# Heavy- and light-chain mutations in an antibody Fv against a bacterial DapH/DapD/GlmU-related protein

The target was a DapH/DapD/GlmU-related protein from Bacteria.

Target sequence: MGTSERRAGNGTAKSITIGNGCWIGAKSIILGGVSVGPGSVVAAGSIVTRDVPANVLVAGVPAKIKKSLS

Starting antibody Fv, each chain numbered sequentially from its first residue: VH: EVHLLESGGNLVQPGGSLRLSCAASGFTISDYAMSWVRQAPGKGLEWVSGVRQLTDDTDYADAVKGRFTITRDNSKNTLYLQMNSLRAEDTAIYYCAKMSRYIFDADGVSWGQGTLVTVSS VL: DIQMTQSPSSLSASVGDRVTITCQASQDISDELAWYQQKPGKAPELRIYDADELLTGVPSRFSGSGSGTDFTFTISSLQPEDIATYYCQQYKTYTLTFGPGTKVDIK

Computed backbone of the complex, before any changes:
């Protein structure tokens, strides 16, 4: 499926937190320690390197906010 | 439509305590990172503390670590700053802000009007 | 922590002048830098984000540039309503940090 998640590893675990109602596009990468706010969309193929606020579309490498969805 | 209203600023003696409140409307406070920013009279802006979206992880500026505590009450859509062991250098207008590691056009950064804390003998 | 510096600390210029303010970060912050305008007695207002992106509604005479550690804010033609203190702020990492500010006055 299109969800990418990274578990923190190599001796210091860094979790990924994804809020309710998110859509995570295929082949996306979400770095450890990142939270994705509820209702947000990560476009396919994006690399998310920083927290994503609620109710936005992010896309790109690195992912940038493209628009508000609220 | 986003609105932030600070309250609780007052005159207090050194060593005293205050709790600031920031009532939020137009958005759900738990969905966004929130910050307190202060400005001493005639001085620049200084970030004080923040709480992250979703996880409630907190961060503090060195000047306030161990003395200030940021919390939020999601049921009241309200952010708090508990300030203990107050010092004269804590005198400032304290702003509540919807402020995080991401800034973007549609939502920008929203600020309240500020509440004045004076720490004086 | 990432320290931010600004130059100059203050300036005076005439209406119509080009005004330039610089900001430096103590380490690489990529393009994750904001510029705020604070008019006397008011809360700060965001003008530029991601180093060079104007917030919708901000006059086109405002611009920003830079990446990494060195950033510039420019007002191409200073207007009376631009009297304010301008702050840069990094948001690459917590703790978030502001520059010390640049006070802009009209002669």
């Amino acid at each position: 499926m299109g969800t990418s998640e990274r578990r923190a590893g190599n001796g210091t675990a860094k979790s990924i937190t994804i809020g309710n109602g998110c859509w995570i596009g295929a082949k996306s990468i979400i770095l450890g320690g990142v939270s994705v706010g509820p209702g947000s969309v990560v476009a396919a193929g994006s690399i998310v390197t920083r927290d994503v606020p609620a109710n936005v579309l992010v896309a790109g490498v690195p992912a940038k906010i493209k628009k508000s969805l609220s | 439509e986003v609105h932030l209203l600070e309250s609780g600023g007052n005159l207090v003696q050194p060593g005293g305590s205050l709790r600031l409140s920031c009532a939020a409307s137009g958005f759900t406070i738990s969905d966004y990172a929130m910050s307190w920013v202060r400005q001493a009279p005639g001085k620049g802006l200084e970030w004080v503390s923040g709480v992250r979206q979703l996880t409630d992880d907190t961060d503090y500026a060195d000047a306030v670590k161990g003395r200030f505590t940021i919390t939020r009450d999601n049921s009241k859509n309200t952010l708090y700053l508990q300030m203990n062991s107050l010092r004269a250098e804590d005198t400032a207008i304290y702003y509540c802000a919807k402020m995080s590691r991401y800034i973007f056009d549609a939502d920008g950064v929203s600020w309240g009007q500020g509440t004045l804390v004076t720490v004086s003998s | 922590d990432i320290q931010m510096t600004q130059s100059p600390s203050s300036l005076s210029a005439s209406v119509g002048d080009r005004v330039t303010i610089t900001c430096q970060a103590s380490q690489d912050i990529s393009d994750e830098l904001a510029w705020y305008q604070q008019k006397p007695g008011k809360a700060p207002e965001l003008r530029i984000y991601d180093a060079d992106e104007l917030l919708t509604g901000v006059p086109s005479r405002f611009s920003g540039s830079g990446s990494g550690t060195d950033f510039t804010f420019t007002i191409s033609s200073l207007q009376p309503e631009d009297i304010a203190t301008y702050y840069c702020q990094q948001y690459k990492t917590y703790t978030l940090t502001f520059g010390p500010g640049t006070k802009v006055d009209i002669k």

All structures and binding effects described here were computed, not measured, and would need to be confirmed by experiment.

## Step 1: heavy Q53L and heavy F104R

The starting design was the first template. Heavy Q53, in CDR-H2, hydrogen-bonded to target S35 and, through its side chain, to the backbone of S35 and V52. Heavy F104, in CDR-H3, lay against target P53, V56 and I65. The mutations made position 53 nonpolar and position 104 positively charged.

The double mutant was predicted to bind worse, and the template was kept. The model gave no dependable placement for either new side chain. Leucine cannot form glutamine's side-chain hydrogen bonds, and arginine brings charge to a nonpolar patch, but this pair could not show which change mattered.

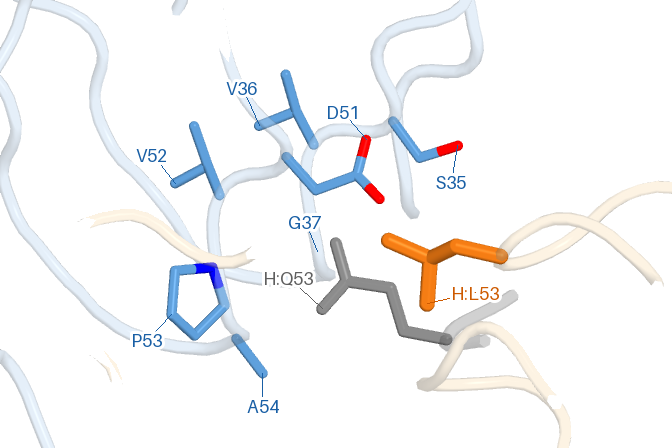
Heavy Q53L, with the old side chain in gray, the new one in orange and target residues including S35, V52 and P53 in blue. Dashes in these pictures mark polar contacts in a single prediction; the text goes by what most predictions agree on, which may be fewer bonds.

## Step 2: heavy F104R

Here heavy F104R was made alone on the same template, replacing the aromatic ring that rested on target P53, V56 and I65.

By the model, this single mutant was less likely to bind, so the template did not change. The new arginine again had no reliable position. The likely reason is that a charged side chain is a poor replacement for an aromatic one beside proline, valine and isoleucine. The result also showed that F104R was harmful without Q53L, leaving the effect of Q53L unknown.

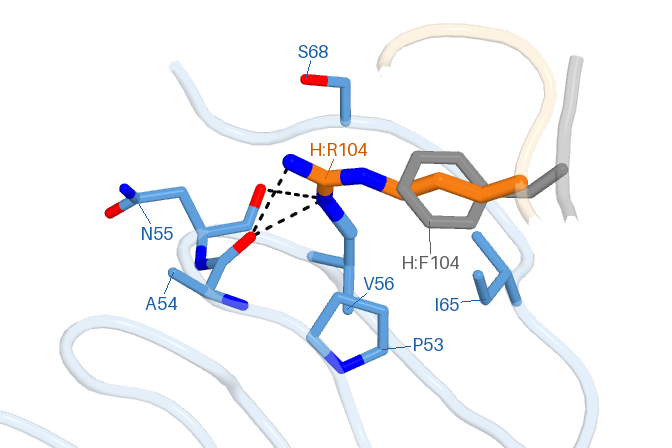
Heavy F104R, drawn with target residues including P53, V56 and I65.

## Step 3: heavy D31Y and light D52T

Heavy D31, in CDR-H1, touched target P38 and A54. Light D52, in CDR-L2, had no steady contact with the target. The first became a large aromatic residue and the second a small, uncharged polar one.

Predicted binding was essentially unchanged, and the template stayed in place. Heavy Y31 still met P38 and A54, while light T52 remained without a steady contact. Elsewhere, heavy R52 gained a salt bridge with target D51 and a side-chain hydrogen bond to the backbone of G33. Those gains brought no clear predicted benefit, and the contacts do not explain why.

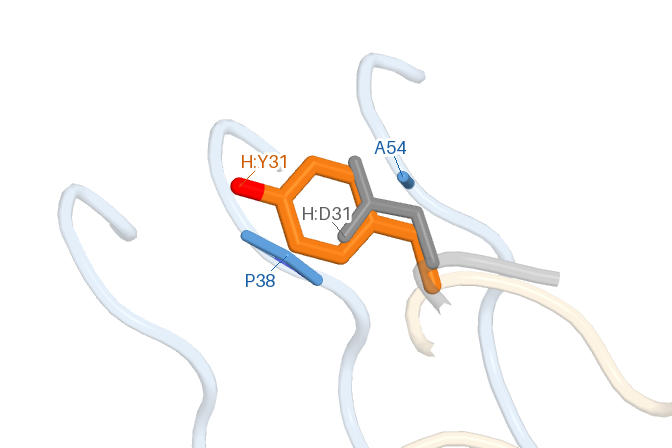
Heavy D31Y, drawn with target residues P38 and A54.

## Step 4: light E32P

Light E32, in CDR-L1, formed a salt bridge with target R50 and also lay against it. Proline removed the negative charge.

The mutation was expected neither to help nor to hurt appreciably, and it was not carried forward. Light P32 kept contact with R50 but could not form the salt bridge. Light D50 also lost its salt bridge with target K64, and heavy D31 lost its contact with A54, while heavy R101 gained a salt bridge with D51. These gains and losses may have roughly offset one another.

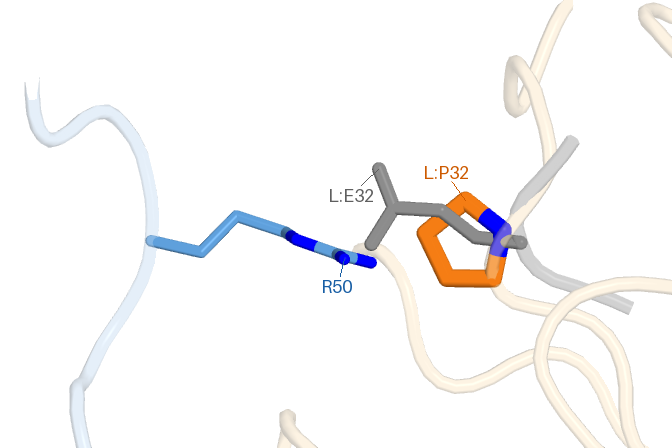
Light E32P, drawn with target residue R50.

## Step 5: heavy Y102K

Heavy Y102, in CDR-H3, touched target R50, D51, P53 and I65, and its side chain hydrogen-bonded to the backbone of R50. Lysine replaced the aromatic ring with a flexible, positively charged chain.

This mutation was predicted to weaken binding, and the template was retained. No trustworthy position emerged for K102. A plausible cause is repulsion from the positively charged R50, together with the loss of the aromatic surface.

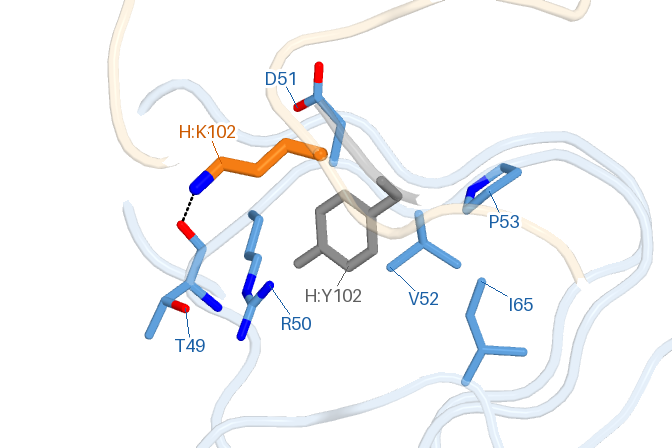
Heavy Y102K, drawn with target residues including R50, D51, P53 and I65.

## Step 6: heavy Y102L and heavy F104L

Both CDR-H3 aromatics were changed to leucine. Heavy Y102 had its contacts with target R50, D51, P53 and I65, and heavy F104 those with P53, V56 and I65.

The model saw little difference from the template, which remained in use. Heavy L102 now met only D51, and L104 made marginal contact with I65. Much contact was lost without a clear predicted penalty. Leucine's nonpolar character may have made it easier to accommodate here than a charged residue, though the contacts alone do not account for the result.

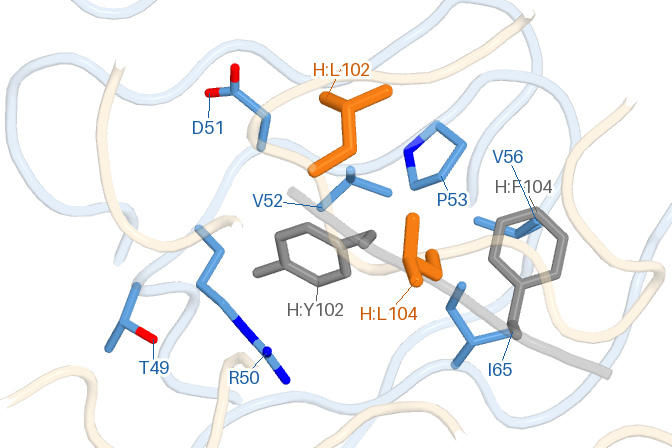
Heavy Y102L and F104L, drawn with target residues including R50, D51, P53 and I65.

## Step 7: heavy D31S

Heavy D31, which touched target P38 and A54, was shortened to an uncharged serine.

Binding was predicted to hold at about the template's level, and the mutation was not adopted. Serine kept the contact with P38 but lost the one with A54. Since the aspartate had formed no salt bridge with the target, its charge was probably of little consequence.

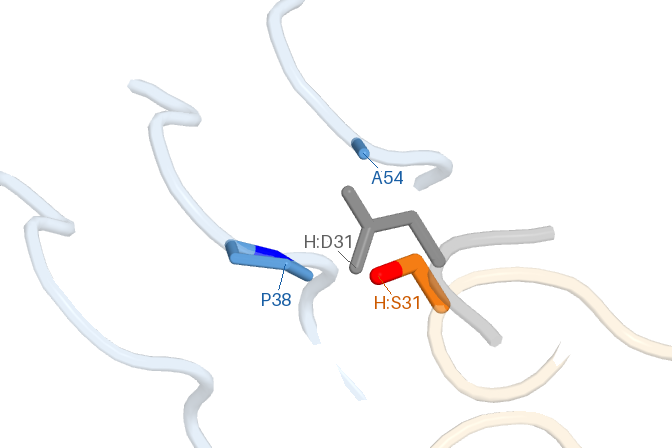
Heavy D31S, drawn with target residues P38 and A54.

## Step 8: heavy T55S

Heavy T55, in CDR-H2, rested against target T17. Serine kept the hydroxyl group but removed a methyl group.

No meaningful change in binding was predicted, and the template carried on unaltered. Heavy S55 had no steady contact with the target, as might be expected of a smaller side chain. The contact with T17 therefore appeared to contribute little.

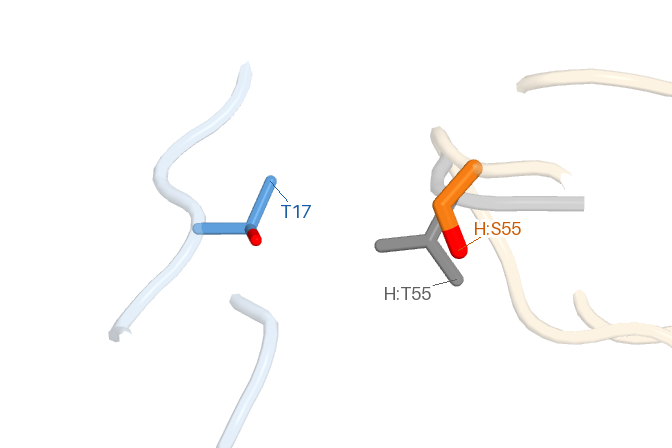
Heavy T55S, drawn with target residue T17.

## Step 9: heavy R101W and light K92Q

Heavy R101, in CDR-H3, lay against target R50, which carries the same charge. Light K92, in CDR-L3, had no steady target contact. Both mutations removed a positive charge from the binder.

The pair was about as likely to bind as the template, by the model, and was set aside. The antibody shifted on the target, leaving W101 with only slight contact with R50 and Q92 with no steady contact. Heavy R52 gained a salt bridge with D51 and a side-chain hydrogen bond to the backbone of G33. Less like charge near R50 was evidently not enough for a clear predicted gain.

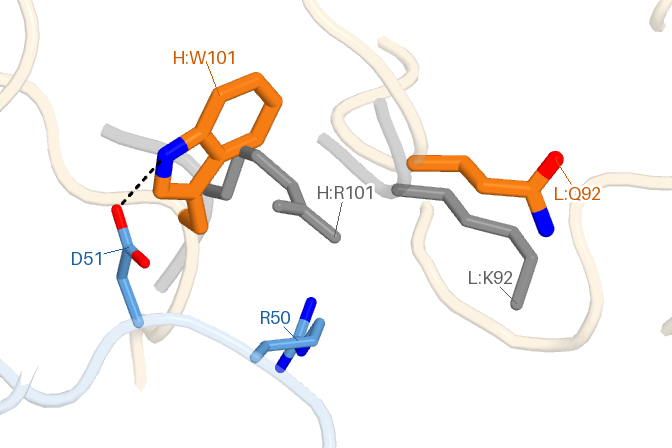
Heavy R101W and light K92Q, drawn with target residues R50 and D51.

## Step 10: heavy R101P and heavy Y102K

Two neighbors in CDR-H3 were changed. Heavy R101 touched target R50, while heavy Y102 touched R50, D51, P53 and I65 and hydrogen-bonded to the backbone of R50.

The model placed this double mutant level with the template, which was kept. The pose shifted: P101 had no steady contact, and K102 sat near the like-charged R50. Light D31 formed a salt bridge with R50, and heavy R52 gained its contacts with D51 and the backbone of G33. These attractions, along with the loss of R101's charge, may have compensated for the unfavorable lysine.

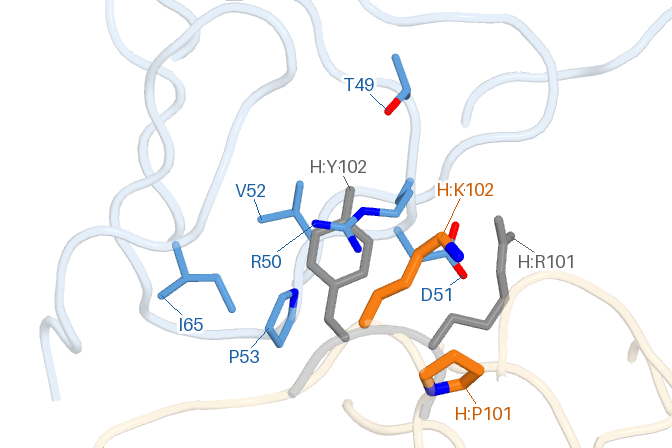
Heavy R101P and Y102K, drawn with target residues including R50, D51, P53 and I65.

## Step 11: heavy R101Q and heavy Y102L

The same two positions were changed again, from arginine to uncharged, polar glutamine and from tyrosine to leucine. The template contacts were those just described: R101 with target R50, and Y102 with R50, D51, P53 and I65.

This combination was predicted to strengthen binding and became the new template. Heavy Q101 still lay against R50, and L102 met R50, V52 and I65. Heavy R52 gained a salt bridge with D51 and a side-chain hydrogen bond to the backbone of G33, and heavy Q53 touched D51. Removing a positive charge beside R50 may have helped, but the two mutations were not separated.

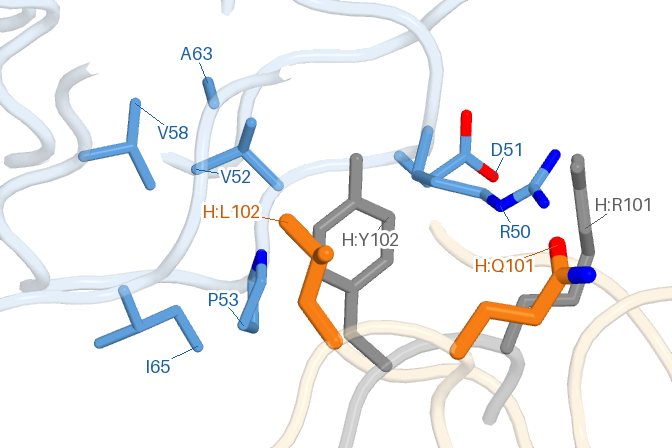
Heavy R101Q and Y102L, drawn with target residues including R50, D51, V52 and I65.

## Step 12: heavy L102Y and light D31N

On the new template, heavy L102 touched target R50, V52 and I65, and light D31, in CDR-L1, formed a salt bridge with K64. The mutations restored tyrosine at heavy 102 and removed the negative charge at light 31.

The outcome was a predicted loss of binding, so the step 11 design remained the template. Heavy Y102 actually made more contacts, including side-chain hydrogen bonds to the backbone of R50 and D51. Light N31 only grazed K64, however, and the light D50 salt bridge with K64 was also lost. Weaker charge pairing with K64 is one possible reason, although the tyrosine's share is unknown.

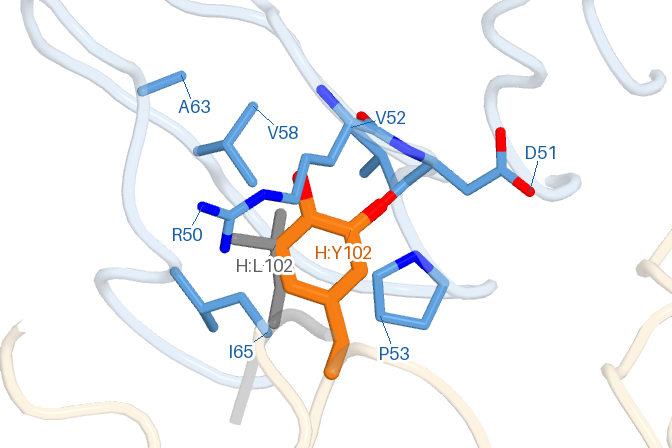
Heavy L102Y, drawn with target residues including R50, D51, P53 and I65.

## Step 13: light E32P

Light E32P was made again, now beside heavy Q101 and L102. Light E32 still formed a salt bridge with target R50.

In this setting the mutation was expected to help, and it was carried forward. Light P32 lay against R50 without the salt bridge, and light D50 lost its salt bridge with K64. In exchange, heavy Q101 formed a hydrogen bond from its own backbone to R50 and another from its side chain to the backbone of D51, while heavy L102 reached P53. The new heavy-chain contacts may have outweighed the lost charge pairs.

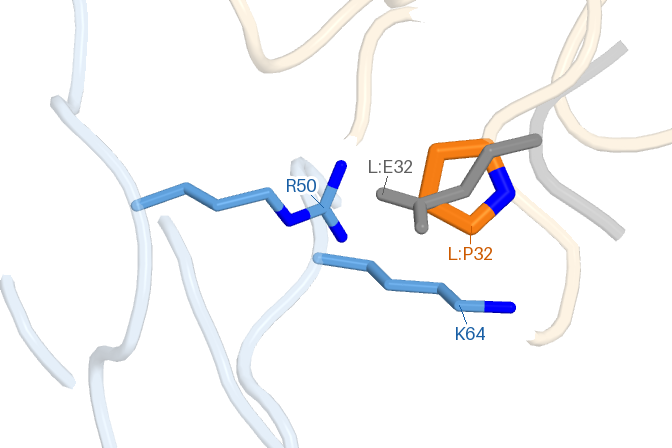
Light E32P, drawn with target residues R50 and K64.

## Step 14: light D50Q and light K92Y

Light D50, in CDR-L2, now had only a faint contact with target K64, and light K92, in CDR-L3, a similarly faint one with R50. The mutations removed a negative charge and a positive charge, respectively.

The pair was predicted to bind far worse, leaving the step 13 design as the template. Light Q50 had no steady contact, although Y92 formed a hydrogen bond from its backbone to R50. Heavy R52 lost its contacts with D51 and G33, and heavy Y32 its contact with P53. Losing the R52 salt bridge probably contributed, but neither mutation can be blamed separately.

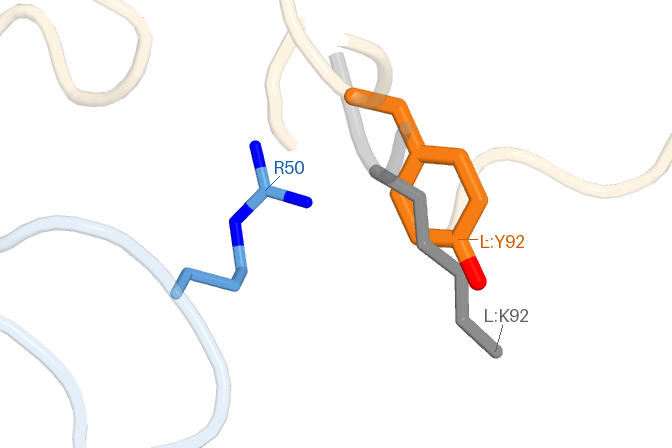
Light K92Y, drawn with target residue R50.

## Step 15: heavy A33L and heavy G108N

Heavy A33, in CDR-H1, and heavy G108, in CDR-H3, had no steady target contacts. Leucine added nonpolar bulk at the first position, and asparagine a polar side chain at the second.

By the model, the double mutant was much more likely to bind, and it became the template. Heavy L33 still had no steady contact, and N108 only skimmed target P53 and I65. Light Y94 gained a hydrogen bond to D51. These modest changes do not explain so large a predicted gain, and the two mutations were never tested apart.

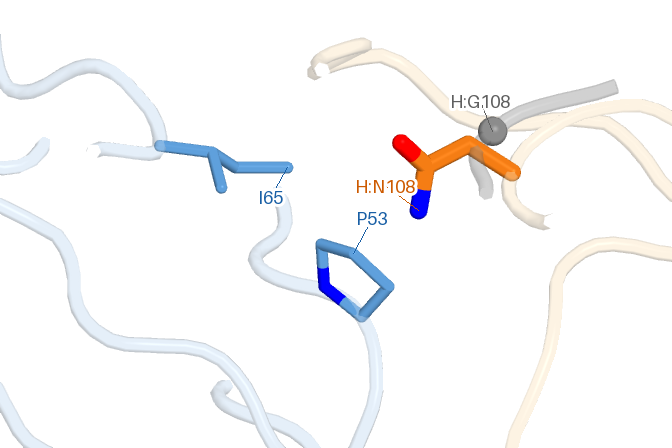
Heavy G108N, drawn with target residues P53 and I65.

## Step 16: heavy R52P and heavy L102D

Heavy R52, in CDR-H2, formed a salt bridge with target D51 and a side-chain hydrogen bond to the backbone of G33. Heavy L102 touched R50, V52, P53 and I65. Proline and aspartate replaced them.

Binding was predicted to be severely weakened, and the template was unchanged. Neither new residue could be placed with confidence. Proline cannot form arginine's salt bridge, and aspartate puts a charge where a nonpolar side chain had been, so both may have contributed.

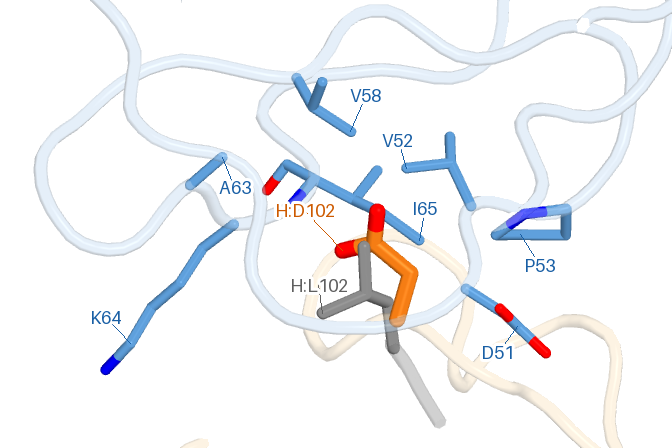
Heavy L102D, laid onto the earlier design's pose, with target residues including D51, V52, P53 and I65.

## Final design

The best design overall was the one from step 15, predicted to bind far better than the starting antibody. It carried heavy A33L, R101Q, Y102L and G108N, and light E32P.

Final sequence: VH: EVHLLESGGNLVQPGGSLRLSCAASGFTISDYLMSWVRQAPGKGLEWVSGVRQLTDDTDYADAVKGRFTITRDNSKNTLYLQMNSLRAEDTAIYYCAKMSQLIFDADNVSWGQGTLVTVSS VL: DIQMTQSPSSLSASVGDRVTITCQASQDISDPLAWYQQKPGKAPELRIYDADELLTGVPSRFSGSGSGTDFTFTISSLQPEDIATYYCQQYKTYTLTFGPGTKVDIK

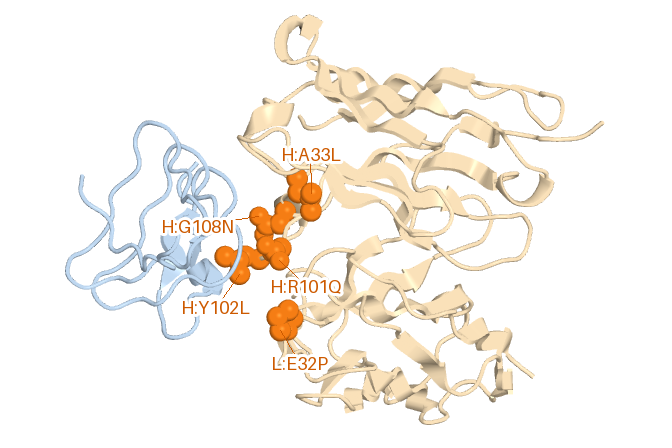
The whole final complex, with the target in pale blue, the binder in pale orange and the side chains that differ from the start as orange spheres.

## What this target wants from a binder

The predictions favored a heavy chain that covered the target loop from R50 to P53 and the nearby I65. Position 104 favored an aromatic side chain over arginine, which was predicted to hurt even alone. Position 102 suited leucine in the best designs, whereas lysine alone was unfavorable; aspartate appeared only in a poor pair. At position 101, glutamine worked well alongside L102, contacting R50 without adding like charge.

Heavy R52 was a useful positive partner for target D51, and heavy Q53 supplied hydrogen bonds to S35 and V52. Replacements at both were tested only in pairs, so their individual importance remains uncertain. Heavy 31 and 55 tolerated the changes tried.

On the light chain, an acidic residue at position 31 suited target K64, though its loss was tested only with another mutation. Proline at light 32 helped only after heavy 101 and 102 had changed, a reminder that a mutation's value can depend on its neighbors. The gain from heavy L33 and N108 belongs, for now, to the pair.

The predictions advise against placing positive charge beside R50 without compensation, or charge against the nonpolar surface of P53 and I65. They also caution against counting contacts alone: restoring tyrosine at heavy 102 added several, yet that double mutant was predicted to bind worse.